Engineer: The surface this minibinder covers is a mostly helical patch of polar, basic and aromatic side chains on a core-binding (CB) domain-containing protein from Eubacteriales.

The target sequence is MYEKYFNKLREECLIRNRSSRTADTYINNIRHFMKWTGYKSMEDLSLQDARSFILEKRNSGLSSATCNFYNSSICFLYKHILHIP

The starting binder is SKTREALDAVKDAMAIAMDRINKLEDADDSPKSKKAVKALDGLMGKLGDAKQAAIAALGLTDEEVPQ

The two are predicted to dock like this:
């Protein structure tokens, strides 16, 4: 289950002075992303998974603002929680 | 600053809209859900534009913009 990663994400948001709503929204975006991956373990995520997800959202006609919000959430996970460059 | 607080409010509104988009897309592909997603996505675009316009008009640096 993903809860240990989401707990660490909440802590990282607090350290960086981000609101609790920001943390909750990041987690919701990441849950949506993980569902898209077919519920991969966090350890199996790749940069291509993130790129393909964002491309699919852009191709579905979602606005740049919406796609950027998804991208910010996923980049936060990868950089600060999973430590993927 | 009052400008930073206003930008935080815009960011929170965008966060609320995103939460609704995710819930609708996870639920089903019904015509009602697709129409609602399109409306919320339009709102995301407008809030993003307003945020960027305010940042530019006030000459804020990346450090002055919330998060």
């Amino acid at each position: 289950m993903y809860e240990k990663y989401f707990n660490k994400l909440r802590e990282e948001c607090l350290i960086r002075n981000r609101s609790s709503r920001t943390a909750d929204t990041y987690i919701n975006n990441i849950r949506h992303f993980m569902k898209w991956t077919g519920y991969k373990s966090m350890e199996d995520l790749s940069l291509q998974d993130a790129r393909s997800f964002i491309l699919e959202k852009r191709n579905s006609g979602l606005s740049s603002a919406t796609c950027n919000f998804y991208n910010s959430s996923i980049c936060f996970l990868y950089k600060h929680i999973l430590h993927i460059p | 600053s009052k400008t930073r607080e206003a930008l935080d409010a815009v960011k929170d509104a965008m966060a609320i809209a995103m939460d609704r988009i995710n819930k609708l897309e996870d639920a089903d592909d019904s015509p009602k859900s697709k129409k609602a997603v399109k409306a919320l996505d339009g709102l995301m675009g407008k809030l993003g534009d307003a945020k960027q316009a305010a940042i530019a008009a006030l000459g804020l640096t990346d450090e002055e913009v919330p998060q």

How do they meet?

Analyst: The binder's first helix runs from target R21, past F69 and Y70, to H32 and K35. Its second helix meets the target around S63 and T66. All structures and outcomes here are computed predictions about the interface, not measurements.

Engineer: With the start as the baseline, is there a gain, loss or no change from E25D+D41E?

Analyst: A large predicted loss. Binder D25 still reaches target H32 and K57, and binder E41 keeps the hydrogen bonds to target S63 and T66. Both edits preserve charge but alter length, so strained geometry is possible, though the contacts don't explain the drop.

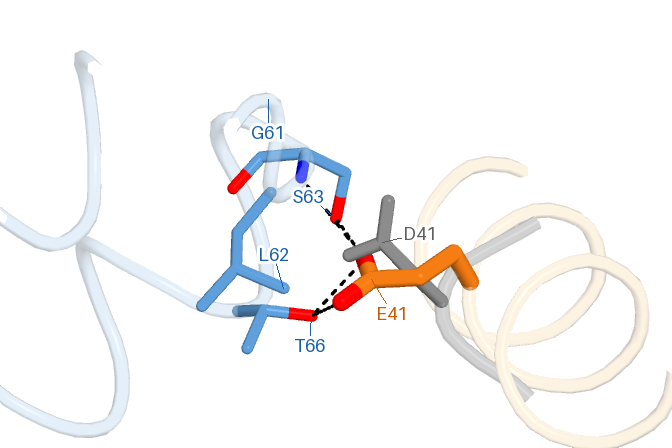
D41E, with the old side chain gray, the new one orange, and target G61, L62, S63 and T66 blue. Dashes in these pictures mark polar contacts in a single prediction; the text counts only contacts that most of the models share.

Engineer: Does A15H+I16D improve binding to the target?

Analyst: Yes, predicted binding improves, and this variant becomes the baseline. Binder A15 touches only target R21 and T25; histidine also reaches T22 and F69 and hydrogen-bonds to T25. Binder D16 replaces isoleucine's packing against target R21 with a salt bridge, and binder D19 gains one too. Better filling and charge pairing may both contribute.

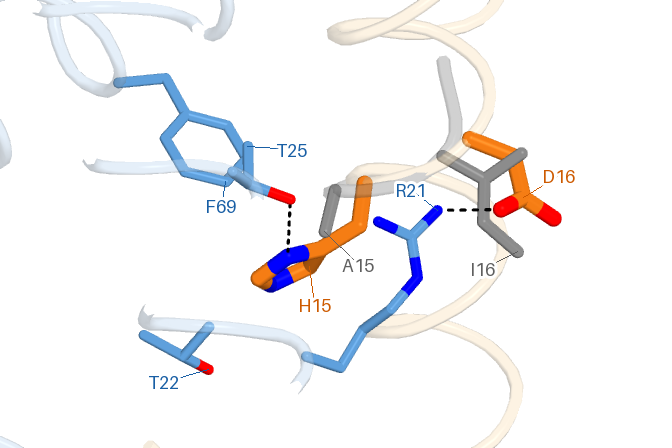
A15H+I16D beside target R21, T22, T25 and F69.

Engineer: Does the D12F+D41N variant still hold onto the target as well as before?

Analyst: No, it is predicted to hold far less well. Binder F12 rests against target R21, which aspartate only grazes, and binder N41 keeps the same contacts as D41. Each edit removes a negative charge near a basic surface, which might matter, but no lost contact accounts for the result.

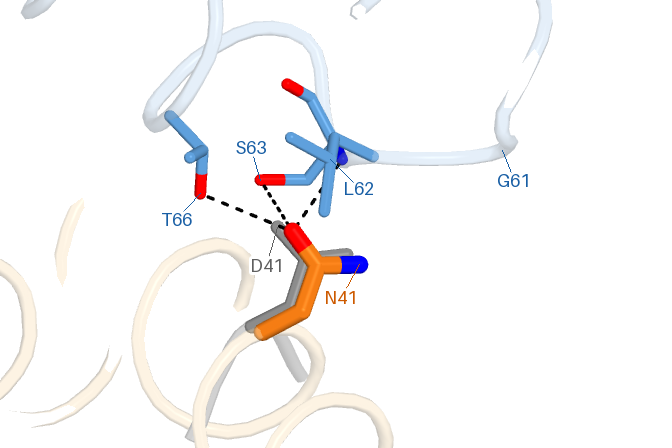
D41N beside target L62, S63 and T66.

Engineer: Is the interaction likely to be reinforced by N22T+Q67P?

Analyst: Yes, the prediction is that it is reinforced, and both edits join the baseline. Binder residue 22 gives up hydrogen bonds to target N29 and Y70 and instead packs against both, as threonine's methyl group allows. Binder residue 67 leaves target R18 to lie against F69, with a backbone hydrogen bond to target T22, while binder P66 takes over at R18. A stiffer tail may help, but neither edit is tested alone.

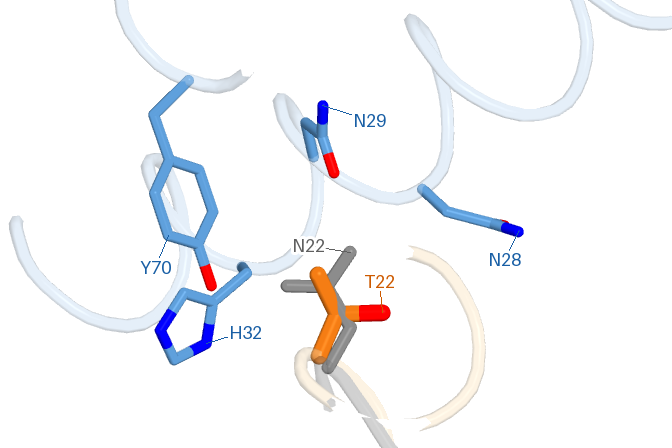
N22T among target N28, N29, H32 and Y70.

Engineer: What consequence does D26M+G48A have for binding?

Analyst: Essentially none is predicted, so the baseline stays. Binder M26 loses aspartate's hydrogen bond to target H32 but lies along R31, H32 and K35, perhaps an even trade. Binder residue 48 only brushes target A65 either way.

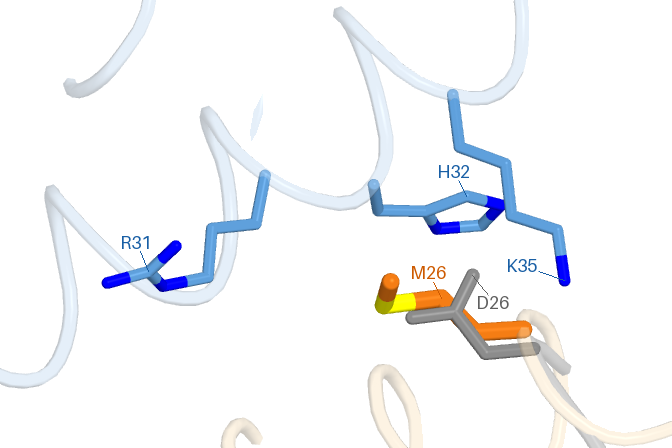
D26M beside target R31, H32 and K35.

Engineer: Is binding preserved, improved or reduced following G42K+K46E?

Analyst: Preserved, as modelled, and neither edit is kept. These second-helix positions make no consistent contact with the target before or after, which probably explains their tolerance of new charges.

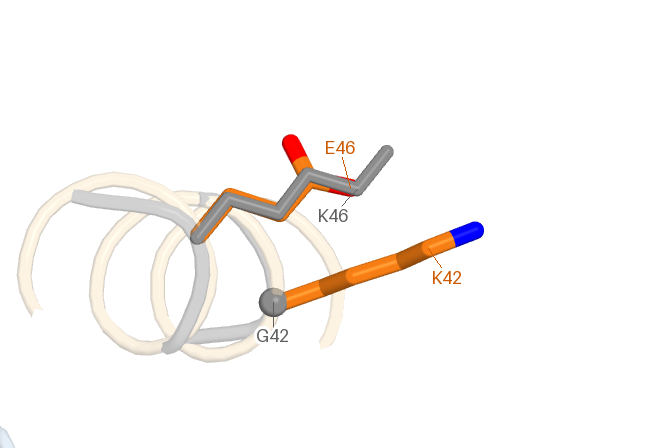
G42K+K46E, with no target residue near enough to draw.

Engineer: Gain, loss or no change from A17T+E25L?

Analyst: A large predicted loss, and the variant cannot be placed reliably on the target. Binder E25 forms a salt bridge with target K57 and a hydrogen bond to Y70, and leucine's side chain can make neither. Binder A17 has no lasting target contact, but a beta-branched threonine there could weaken the helix, so either edit may be responsible.

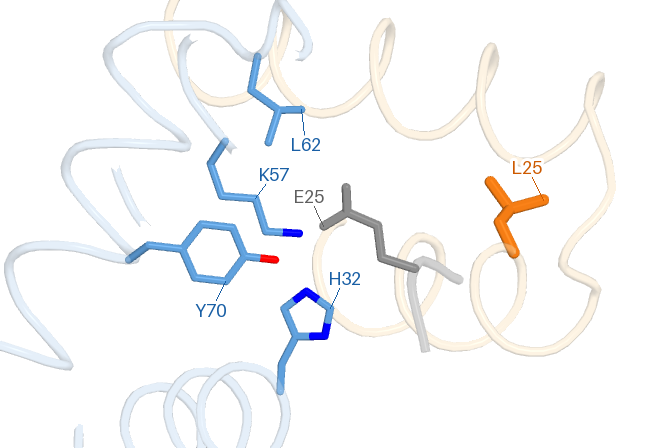
E25L, laid onto the baseline's pose, near target H32, K57, L62 and Y70.

Engineer: Does H15V+D16E improve binding?

Analyst: No, it is predicted to be roughly neutral, and the baseline stands. Binder V15 keeps packing against target R21 and F69 but loses histidine's contacts with T22 and T25. Binder E16 retains the salt bridge to target R21. This suggests that histidine's hydrogen bonds are dispensable in this pairing.

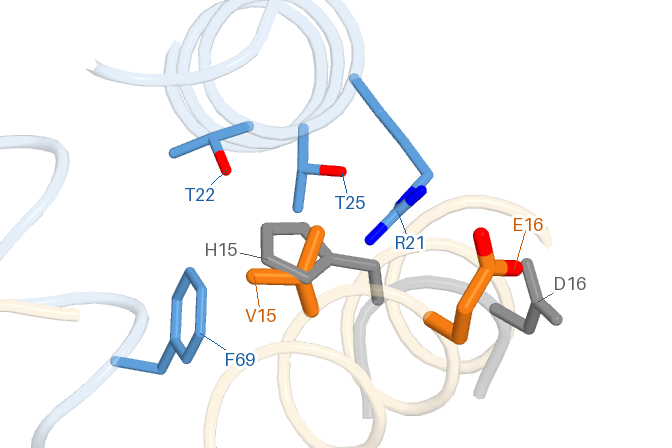
H15V+D16E beside target R21, T22, T25 and F69.

Engineer: Does the P66E+P67N variant hold on as well as the baseline?

Analyst: No, it is expected to hold less well. Binder E66 still touches target R18, but binder N67 loses proline's contacts with target T22 and F69 and merely skims R16 and N17. Prolines restrict the backbone, so removing both may loosen the tail.

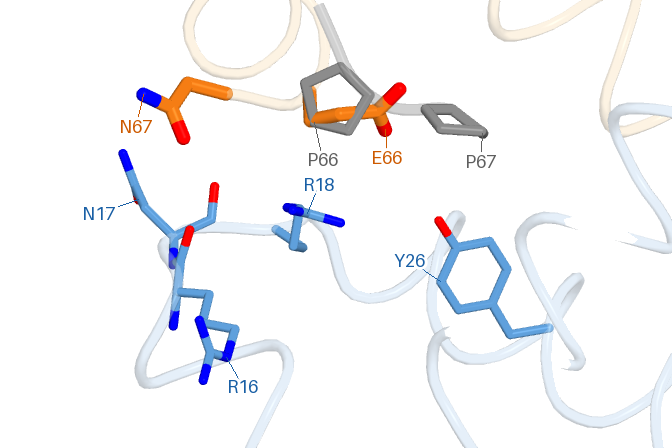
P66E+P67N near target R16, N17, R18 and Y26, with the old binder laid onto the new pose.

Engineer: Is V37S+D41E likely to reinforce the interaction?

Analyst: No, the prediction is that it undermines it. Binder residue 37 loses a faint contact with target L62. Binder E41 still bonds to target S63 and T66, but binder D19 loses its hydrogen bonds to target T25 and N28. The binder may shift to accommodate the longer acid.

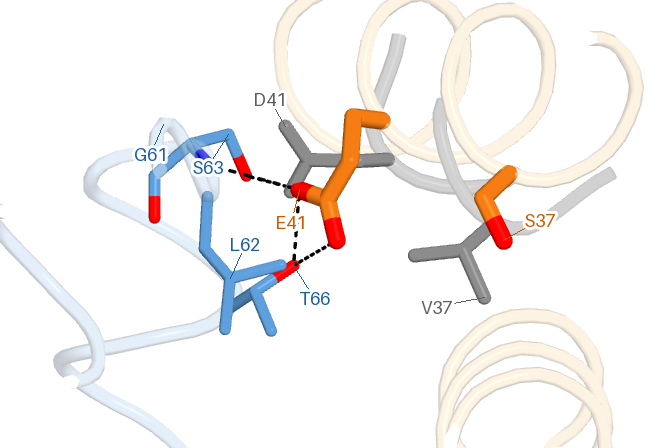
V37S+D41E near target L62, S63 and T66.

Engineer: What does D12P+D41P do to binding?

Analyst: Predicted binding becomes far weaker, with no dependable bound arrangement. Binder D12 hardly meets target R21, whereas binder D41 hydrogen-bonds to target S63 and T66, which a proline ring cannot do. Both positions are also helical, and proline lacks the backbone hydrogen that a helix uses, so the fold may suffer.

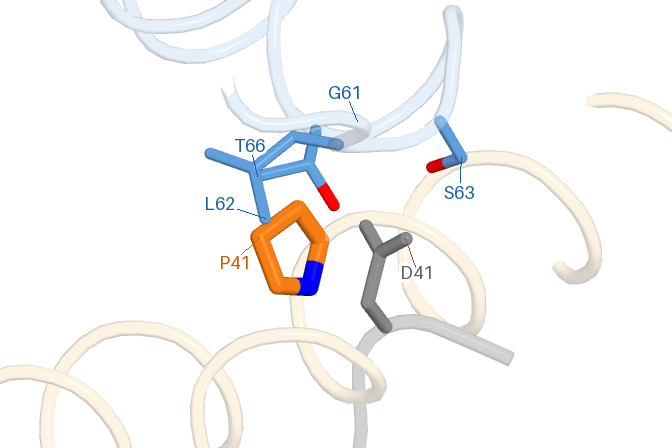
D41P, laid onto the baseline's pose, beside target L62, S63 and T66.

Engineer: Is binding preserved, improved or reduced following D26P+D41E?

Analyst: Greatly reduced, in the prediction. Binder P26 loses aspartate's hydrogen bonds to target H32 and K35 and scarcely reaches H32. Binder E41 keeps the partners of D41, while binder H15, M18 and D19 each lose a contact, suggesting a disturbance along the first helix.

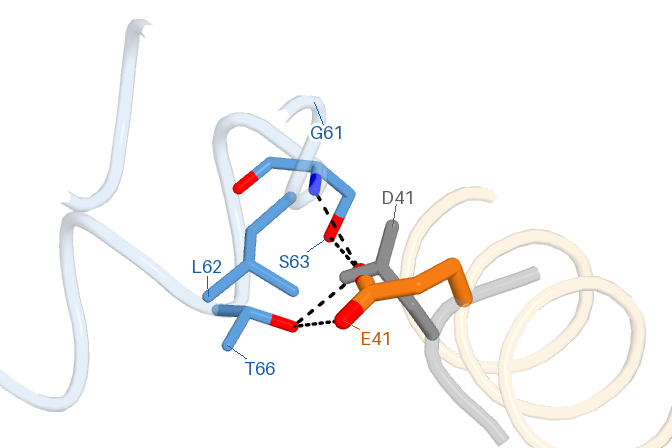
D41E beside target G61, L62, S63 and T66.

Engineer: Gain, loss or no change from I21L+D41E?

Analyst: A large computed loss. Binder residue 21 is marginal to the interface in both forms, and E41 again keeps the bonds to target S63 and T66. Farther off, backbone hydrogen bonds disappear between binder D26 and target K35, and between binder P67 and target T22. D41E recurs in weaker variants, which casts suspicion on its extra length without isolating it.

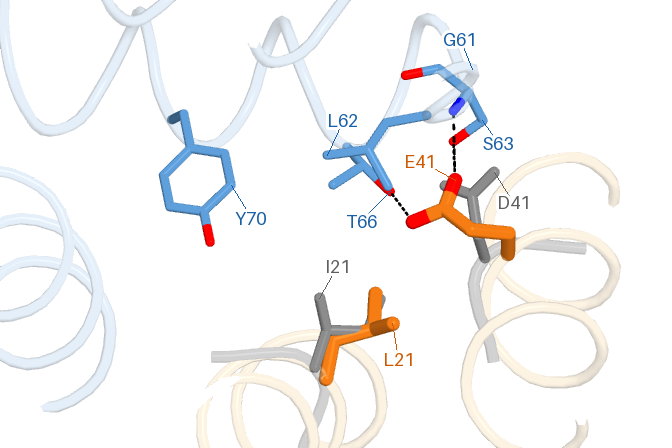
I21L+D41E near target L62, S63, T66 and Y70.

Engineer: Does M18V+D26Y improve binding?

Analyst: No, it makes predicted binding much worse. Binder M18 spans target T25, N29, T66, F69 and Y70, whereas the short valine reaches only F69. Binder Y26 trades the hydrogen bond to target H32 for one to Y39 and lies along R31, H32 and K35. Since methionine at 26 is tolerated in an earlier variant, lost packing at 18 seems the likelier cause.

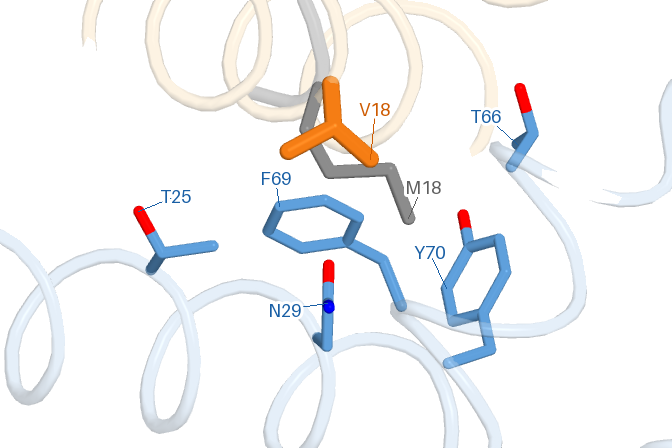
M18V among target T25, N29, T66, F69 and Y70.

Engineer: Does the H15D+P66D variant still hold on as well?

Analyst: No, its modelled hold is weaker. Binder D15 hydrogen-bonds to target T22 instead of T25 and loses F69, which both histidine and valine reach. An acid may be a poor neighbour for that ring. Binder D66 swaps packing against target R18 for a backbone hydrogen bond, and binder P67 loses its bond to target T22, so the tail may share the blame.

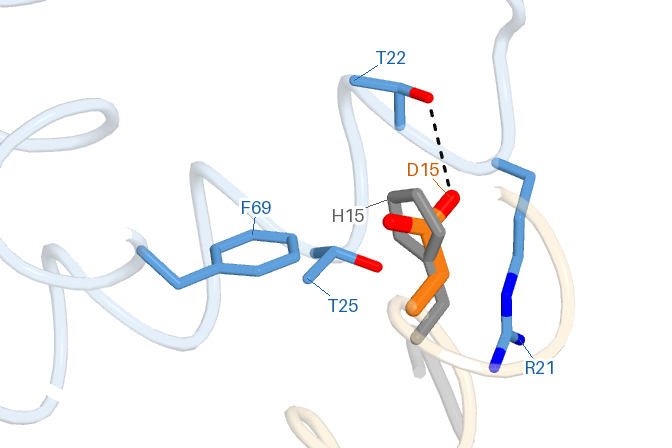
H15D beside target R21, T22, T25 and F69.

Engineer: Is the interaction likely to be reinforced by D19T+D41G?

Analyst: No, it is predicted to be undermined. Binder T19 loses aspartate's salt bridge to target R21 and hydrogen bonds to T25 and N28. Binder G41, lacking a side chain, gives up target L62 and T66 and makes only a backbone bond to S63. Thinning both polar networks plausibly explains the decline.

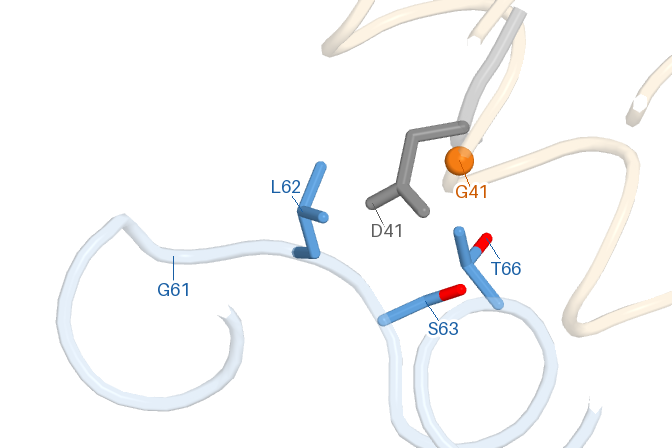
D41G beside target L62, S63 and T66.

Engineer: Which design is best overall?

Analyst: The one carrying A15H+I16D+N22T+Q67P. It is predicted to bind far better than the start, with a confidently modelled interface.

Its sequence is SKTREALDAVKDAMHDAMDRITKLEDADDSPKSKKAVKALDGLMGKLGDAKQAAIAALGLTDEEVPP

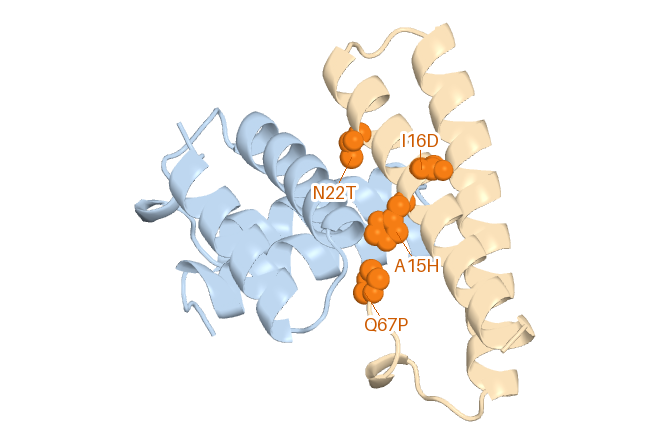
The final complex, with the target pale blue, the binder pale orange and side chains that differ from the start as orange spheres.

Engineer: What does this target want from a binder?

Analyst: The predictions favor a hydrophobic centre surrounded by acids. At the centre, a long, flexible binder M18 lies against target F69 and Y70, flanked by threonine at binder position 22 and by histidine or valine at 15. A proline-rich tail covers target R18 and F69.

Around that centre, acids at binder positions 16 and 19 pair with target R21, and binder E25 pairs with target K57. Binder D41 bonds to target S63 and T66, and every variant replacing it fares worse, though always alongside another edit. Binder positions 42 and 46 look permissive.

The predictions argue against prolines within the helices, a short side chain at 18, an acid at 15, and replacing E25 or D41, even with the other acid.